# Side-chain substitutions in a minibinder against UbiX

This site on the bacterial flavin prenyltransferase UbiX mixes nonpolar helix surfaces with loops that expose backbone groups and charged side chains. A binder has to cover the former without leaving the latter stripped of water and short of partners.

Target sequence: MENKLIVGVSGASGTIYALNLLNKLAKLNIQIDLVISTGAKEVIAHELKKEINLEKLASRVYDNKNLGAAIASGSYLARGMVIAPCSSSSLAKIAHGISDNLLTRAASVCLKENRPLILLIREAPYSRPMLKNMLEAKEAGAIIMPASPSFYNNPENIDDLISSVTERILDLLKIKNKSAKRWRDHD

Starting binder, a helical design of 65 residues: SEAIRRQAWKTRQLLKYYLRYRREYEEAGGEDYNQAKRNFDIAEMYLSDAANQLAYLIREELARQ

This is the structural model for those sequences.
Amino acid sequence: MENKLIVGVSGASGTIYALNLLNKLAKLNIQIDLVISTGAKEVIAHELKKEINLEKLASRVYDNKNLGAAIASGSYLARGMVIAPCSSSSLAKIAHGISDNLLTRAASVCLKENRPLILLIREAPYSRPMLKNMLEAKEAGAIIMPASPSFYNNPENIDDLISSVTERILDLLKIKNKSAKRWRDHD
Amino acid sequence: SEAIRRQAWKTRQLLKYYLRYRREYEEAGGEDYNQAKRNFDIAEMYLSDAANQLAYLIREELARQ
């Protein structure tokens, strides 16, 4: 039960975060339930190498149109959900309880069942509606996580910057994926 | 403003990454070109986001004055 994690990928720039996160989770033998929105497929094709297939990193892949999927039910026990990246449209739907696809339905179930829901928001100039939606989603129980790299562990390359964000996501989910090199991050 | 100073420092670090990956992209050829371009695109994204946040913080500070 606690080793099941739902991963959503929505149509926003930053699909490298999804790739980095899924690679980390696959090494931890965690069951990954993956949903990729239609808009995300276009962004993935643009941003990632054509031979990369995020679905091969997952244990189960669900069609975003399949509202009858297991992850749409509160009786399907999961540790929680991460949407990385979370598009502004997905954020808006989640903030207002619109569950018209599987990605947003699974998010709504996590909120209803009081399970962690992490929304990875890649920063751009924030519109006023986006700020309002972030507040509403936060008040509904979601964790609003900006895709802002940290320099605490002295990053040396782009992968280290990406990892600073995705490792923070693992920490918020209380999933251990630490080597000794970042021992102070445990607190 | 301490928030502005911290964001300025972060933006300056990301500028260093941007300049490094821009150089690598400009020098890349053959099989390395696509990866160098992707790395540069990511470095550019981080710098842009950090610069936008810095501009926002400065606007907020000026509005208080």
């Amino acid at each position: 039960m606690e080793n099941k994690l739902i991963v959503g990928v929505s149509g926003a720039s930053g699909t490298i975060y999804a790739l980095n996160l899924l690679n980390k989770l696959a090494k931890l033998n965690i069951q990954i339930d993956l949903v990729i929105s239609t808009g995300a497929k276009e962004v993935i094709a643009h941003e990632l190498k054509k031979e990369i297939n995020l679905e091969k990193l997952a244990s189960r892949v669900y069609d975003n149109k399949n509202l009858g999927a297991a992850i749409a039910s509160g009786s399907y026990l999961a540790r929680g959900m991460v949407i990385a990246p979370c598009s502004s449209s997905s954020l808006a739907k989640i903030a207002h309880g619109i569950s018209d696809n599987l990605l947003t339905r699974a998010a709504s179930v996590c909120l209803k069942e009081n399970r962690p829901l992490i929304l990875l928001i890649r920063e751009a100039p924030y519109s006023r509606p986006m700020l309002k939606n972030m507040l509403e989603a936060k008040e509904a129980g979601a964790i609003i996580m900006p895709a802002s790299p940290s320099f605490y562990n002295n990053p040396e390359n782009i992968d280290d910057l990406i990892s600073s964000v995705t490792e923070r996501i693992l920490d918020l989910l209380k999933i251990k994926n630490k080597s000794a090199k970042r021992w102070r991050d445990h607190d | 403003s301490e928030a502005i100073r911290r964001q300025a420092w972060k933006t300056r670090q990301l500028l260093k990454y941007y300049l490094r990956y821009r150089r690598e992209y400009e020098e890349a050829g053959g099989e390395d070109y696509n990866q160098a371009k992707r790395n540069f695109d990511i470095a550019e994204m981080y710098l842009s986001d950090a610069a936008n946040q810095l501009a926002y913080l400065i606007r907020e500070e000026l509005a208080r004055q």

All structures and outcomes below reflect a computational view of the interface, not laboratory measurement. Each step made two substitutions in the running best, and they were carried forward only if predicted binding improved. Residues belong to the binder unless assigned to the target.

## 1. I42L and N52V

In simulations of the complex, the I42L/N52V variant bound far less favorably than the starting design. On helix 2, I42 had rested against target I16 and I158, and N52 against target P125. The variant could not be placed reliably, so its contacts offered no explanation.

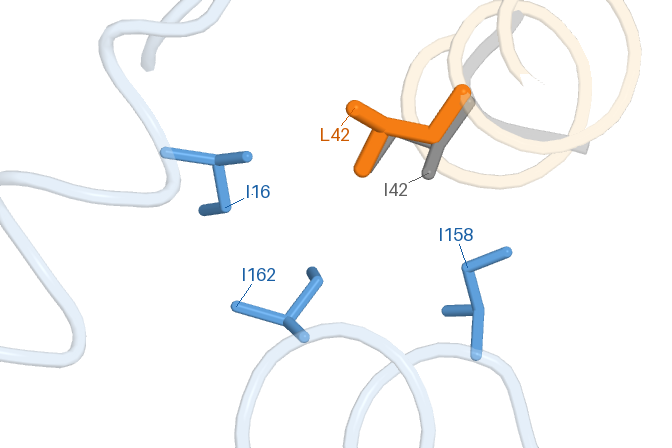
I42L beside target I16, I158 and I162, with the old side chain gray, the new one orange and target residues blue. Only one of the repeated predictions is pictured each time, with dashes for its possible hydrogen bonds; some don't hold up in repeat predictions, and the text doesn't count them.

## 2. K10Y and Y17F

Predicted binding after K10Y and Y17F was better than that of the running best, and both were kept. On helix 1, Y10 lost lysine's hydrogen bond to target S148, retained the one to the target P149 backbone, and lay against target P149 and F151. F17 gave up a hydrogen bond to the target P155 backbone but added packing with that proline and target F151. Broader nonpolar contact may have outweighed the lost bonds.

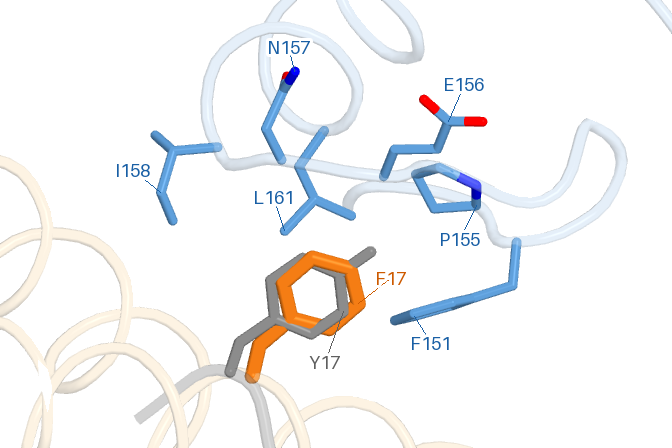
Y17F among target F151, P155, E156, N157 and L161.

## 3. F17I and R38K

The net prediction for F17I and R38K was much poorer binding. F17 had spanned the target loop from F151 to N157, while R38 on helix 2 sat near the like-charged target K49. No dependable complex emerged. Isoleucine may cover the loop less well than a ring, and lysine would preserve the repulsion.

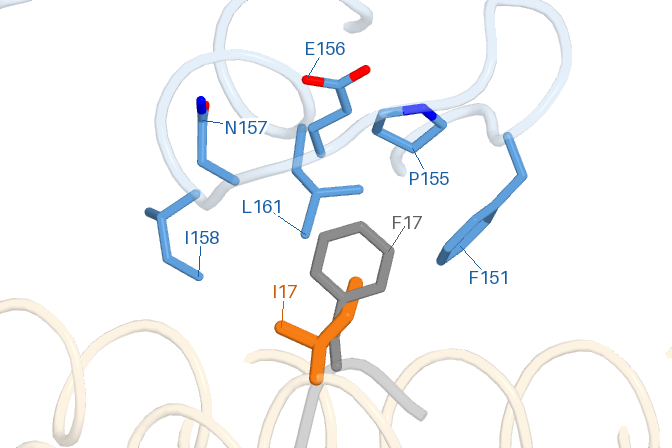
F17I with target F151, P155 and L161.

## 4. N34E and R38I

The modelled N34E/R38I variant bound more favorably than the running best and replaced it. N34 had lacked a steady partner, whereas E34 touched target K49 and hydrogen-bonded to the target K50 backbone, despite the nearby negative charge of target E51. I38 met target L48 and K49 without arginine's positive charge, and Q35 also settled against that lysine. Either substitution could account for the gain.

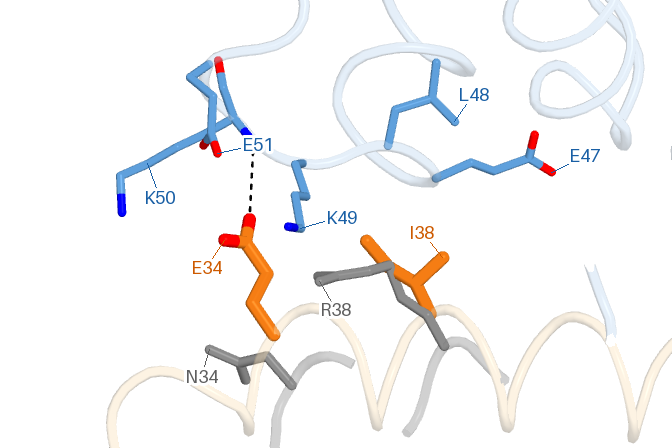
R38I and N34E beside target L48, K49, K50 and E51.

## 5. R20S and Y46H

Computed binding after R20S and Y46H was far worse than that of the running best. R20 had hydrogen-bonded to the target E156 backbone, and Y46 to target Y17 while covering target P149 and L161. The variant had no trustworthy placement. Serine may be too short to reach, and histidine too polar for that patch.

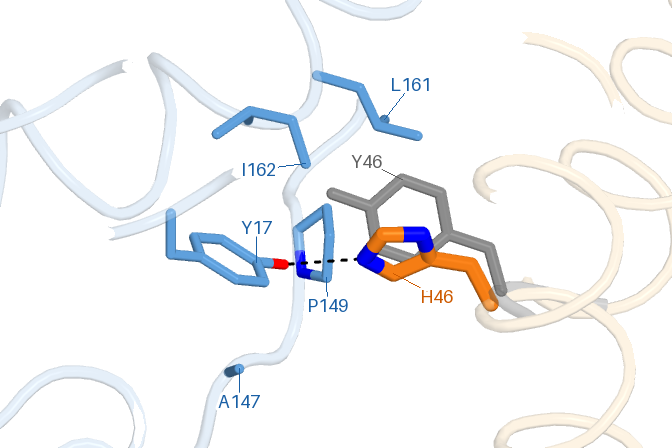
Y46H near target Y17, P149 and L161.

## 6. L14K and F17V

For L14K and F17V, the prediction was much poorer binding. Both original side chains had touched target F151, and the variant's position was uncertain. Adding a charge beside that ring while shrinking its other partner plausibly disrupted a nonpolar cluster.

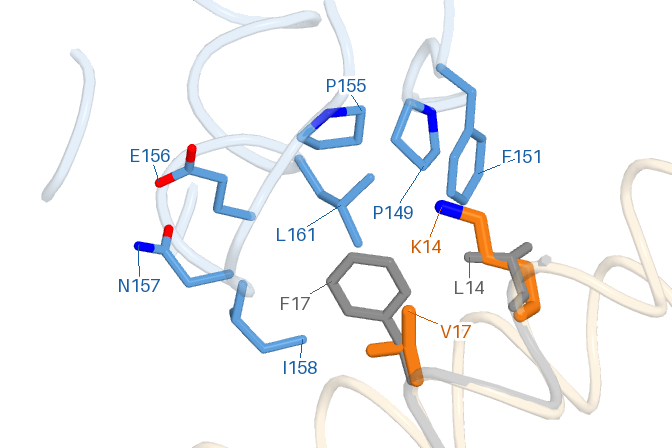
F17V and L14K laid onto the earlier design's pose, near target P149, F151 and L161.

## 7. Q13V and I38D

In simulations, the Q13V/I38D variant bound far less favorably than the running best. Q13 had leaned on target F151, and I38 on target L48 and K49. No reliable arrangement was found. Aspartate might attract the lysine, but would probably be a poor neighbor for the leucine.

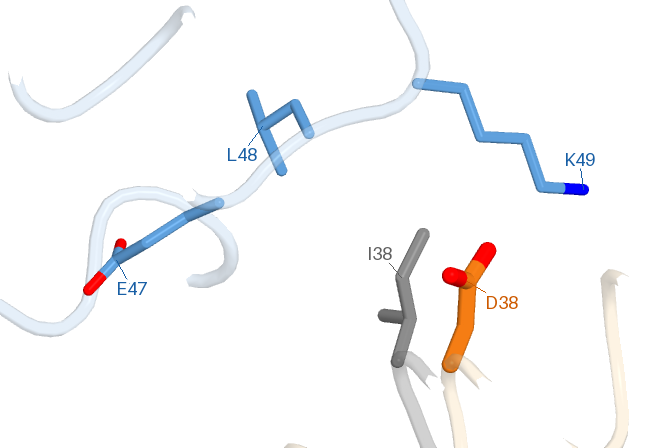
I38D beside target E47, L48 and K49.

## 8. Y46M and Q53F

Predicted binding after Y46M and Q53F surpassed that of the running best, and both were carried forward. M46 lost the hydrogen bond to target Y17 but still covered target P149 and L161, and I42 now reached target I162. Position 53 had no steady contact before or after. The flexible methionine may have allowed closer packing, although its effect was not isolated.

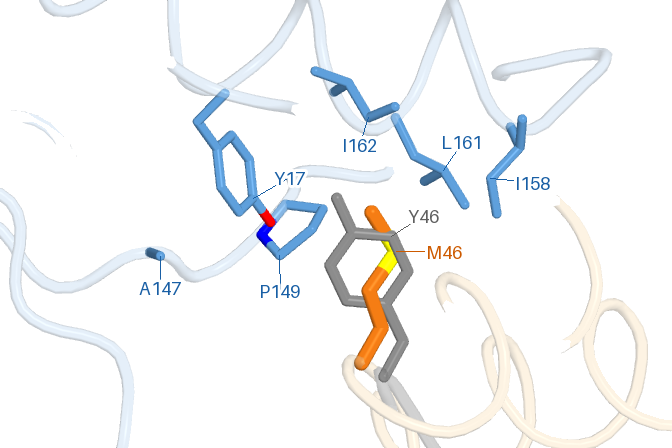
Y46M among target Y17, P149, L161 and I162.

## 9. E34K and I42M

The computed result of E34K and I42M was poorer binding. K34 still touched target K49 but lost the hydrogen bond to the target K50 backbone. M42 kept isoleucine's partners, and M45 gained contact with target S13. The missing bond, or the cost of ordering a more flexible chain at position 42, may explain the decline.

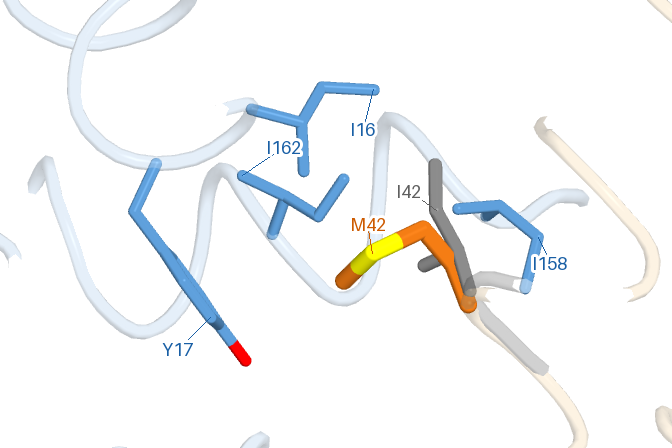
I42M with target I16, I158 and I162.

## 10. Y10F and L14K

The simulated Y10F/L14K variant bound far less favorably than the running best. Phenylalanine lacks the hydroxyl with which Y10 could bond to the target P149 backbone, and lysine again replaced a nonpolar partner of target F151. No credible complex was obtained. Both L14K variants fared badly, but each carried a second substitution.

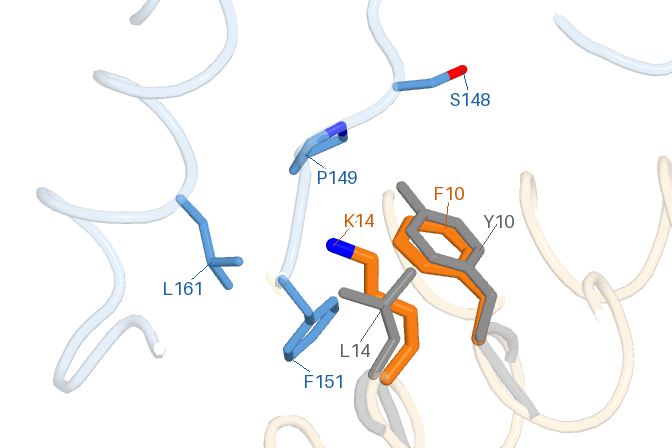
Y10F and L14K laid onto the earlier design's pose, near target S148, P149 and F151.

## 11. Y21H and A43M

Modelled binding after Y21H and A43M was on par with that of the running best, so neither was kept. H21 stayed against target I158 but lost tyrosine's hydrogen bond to its backbone. A43 had only grazed that residue, whereas M43 engaged both it and target L161. N39 also gained target I158, while I42 lost target I162. Gains and losses may have cancelled.

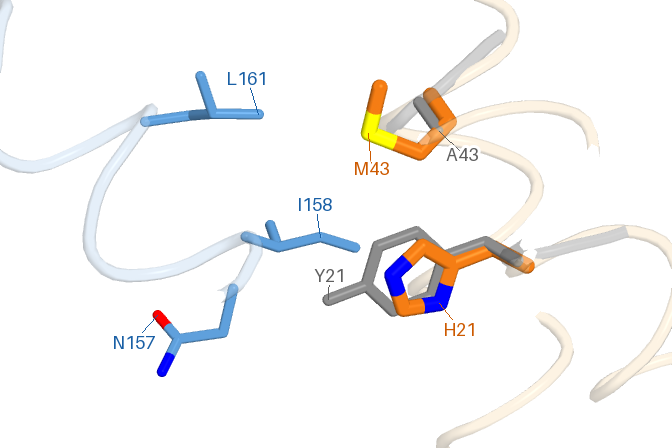
Y21H and A43M beside target N157, I158 and L161.

## 12. Q35S and D49H

Overall, Q35S and D49H gave much poorer predicted binding. S35 kept a hydrogen bond to target K49 but lost glutamine's packing there. H49 exchanged the salt bridge with target R122 for simple contact, and hydrogen-bonded to the target A147 backbone. The new interactions apparently could not make up for the charge pair and the lost packing.

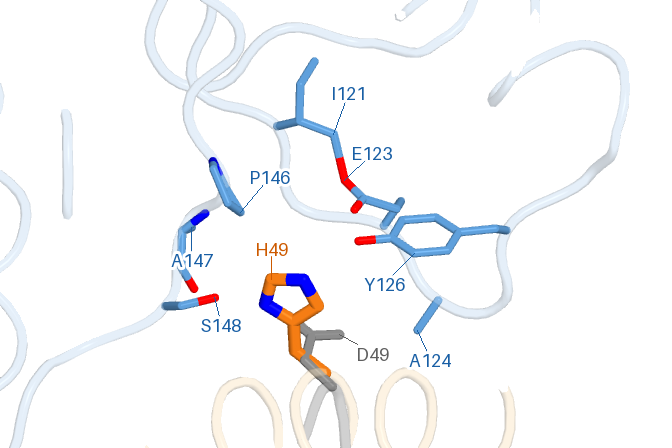
D49H near target A124, P146, A147 and S148.

## 13. I38R and D49W

In the modelled complex, the I38R/D49W variant bound far less favorably than the running best. W49 touched target R122, A124, P146 and S148 and hydrogen-bonded to target Y126, but the salt bridge was gone. Position 38 lost target L48, W9 lost target F151, and E34 no longer lay against target K49. A broad tryptophan footprint seemingly did not repay these losses.

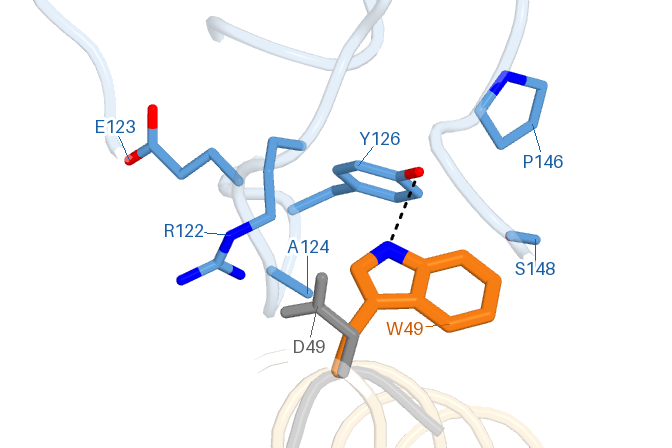
D49W among target R122, A124, Y126 and P146.

## 14. Y21W and E34Y

Expected binding after Y21W and E34Y was far worse than that of the running best. Y21 and E34 had hydrogen-bonded to the backbone of target I158 and K50, respectively. The variant could not be positioned with confidence, so disruption of those bonds by bulkier rings is only a possibility.

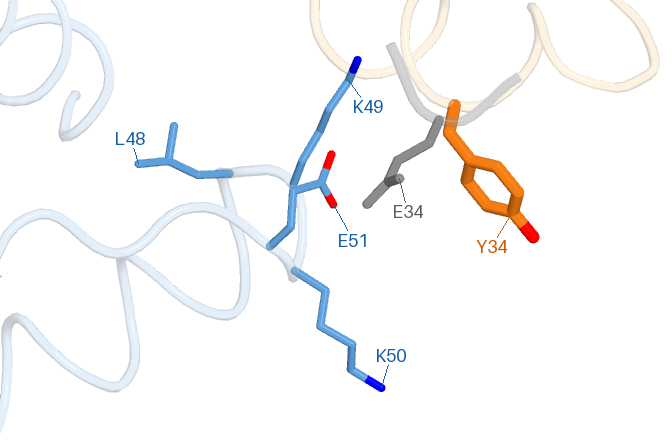
E34Y beside target L48, K49, K50 and E51.

## 15. E34N and M46W

The net prediction for E34N and M46W was poorer binding. N34 lost glutamate's hold on target K49 and K50. W46 restored a hydrogen bond to target Y17 and extended to target I158 and I162, while I42 lost the latter contact. The large ring may have displaced existing packing, or the loss at position 34 may have dominated.

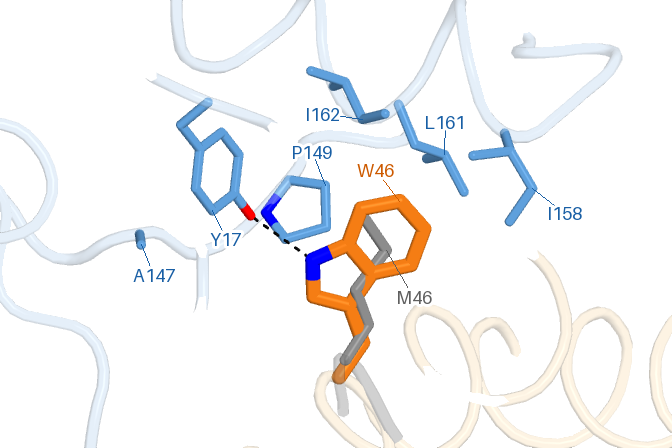
M46W among target Y17, P149, I158, L161 and I162.

## 16. E34D and A43P

In simulations, the E34D/A43P variant bound far less favorably than the running best. D34 kept the charge but had no steady contact, suggesting that glutamate's length mattered. P43 touched target I158, but proline tends to distort helices, which might explain why I38 lost target L48 and W9 lost target F151.

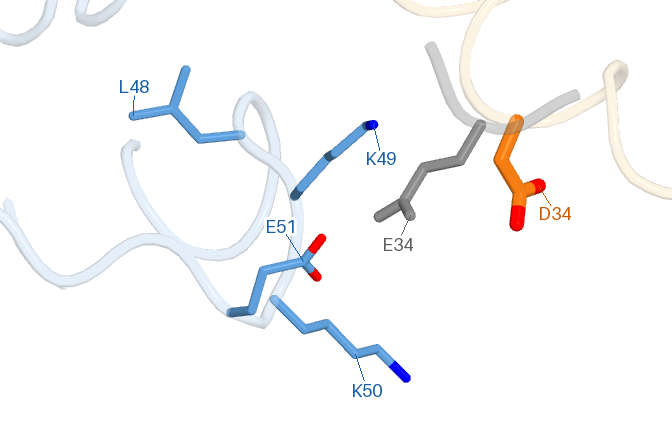
E34D near target L48, K49, K50 and E51.

## The final design and what the target favors

The overall best arose in step 8 and carried K10Y, Y17F, N34E, R38I, Y46M and Q53F. Its predicted binding was far better than that of the starting design, and its interface was modelled with confidence.

Final sequence: SEAIRRQAWYTRQLLKFYLRYRREYEEAGGEDYEQAKINFDIAEMMLSDAANFLAYLIREELARQ

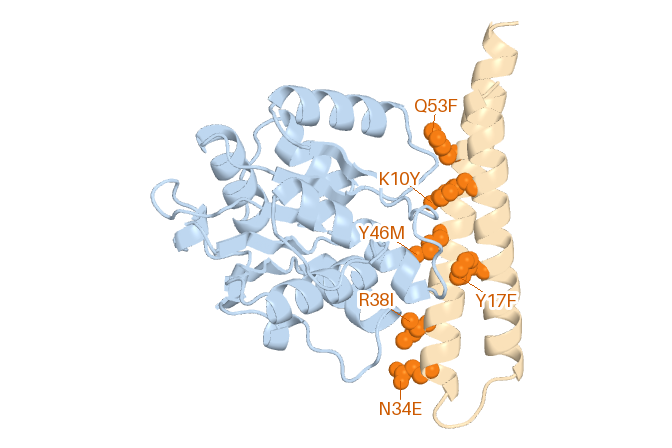
The whole final complex, with the target pale blue, the binder pale orange and side chains that differ from the start as orange spheres.

Because substitutions came in pairs, preferences at single positions remain inferences. On helix 1, the predictions favor enclosing target F151 with W9, Q13, a nonpolar L14 and aromatic rings at positions 10 and 17. Y10, R20 and Y21 add hydrogen bonds to the target backbone.

On helix 2, they favor moderately sized nonpolar side chains: I38 against target L48 and K49, I42 against target I16, I158 and I162, and M46 against target P149 and L161. Polar contacts flank this strip, with E34 and Q35 at the target K49 loop and an acidic D49 paired with target R122.

The predictions argue against charge at positions 14 and 38, small branched side chains at 17, replacing glutamate at 34, proline within helix 2, and trading the D49 salt bridge for a ring that merely touches more of the target.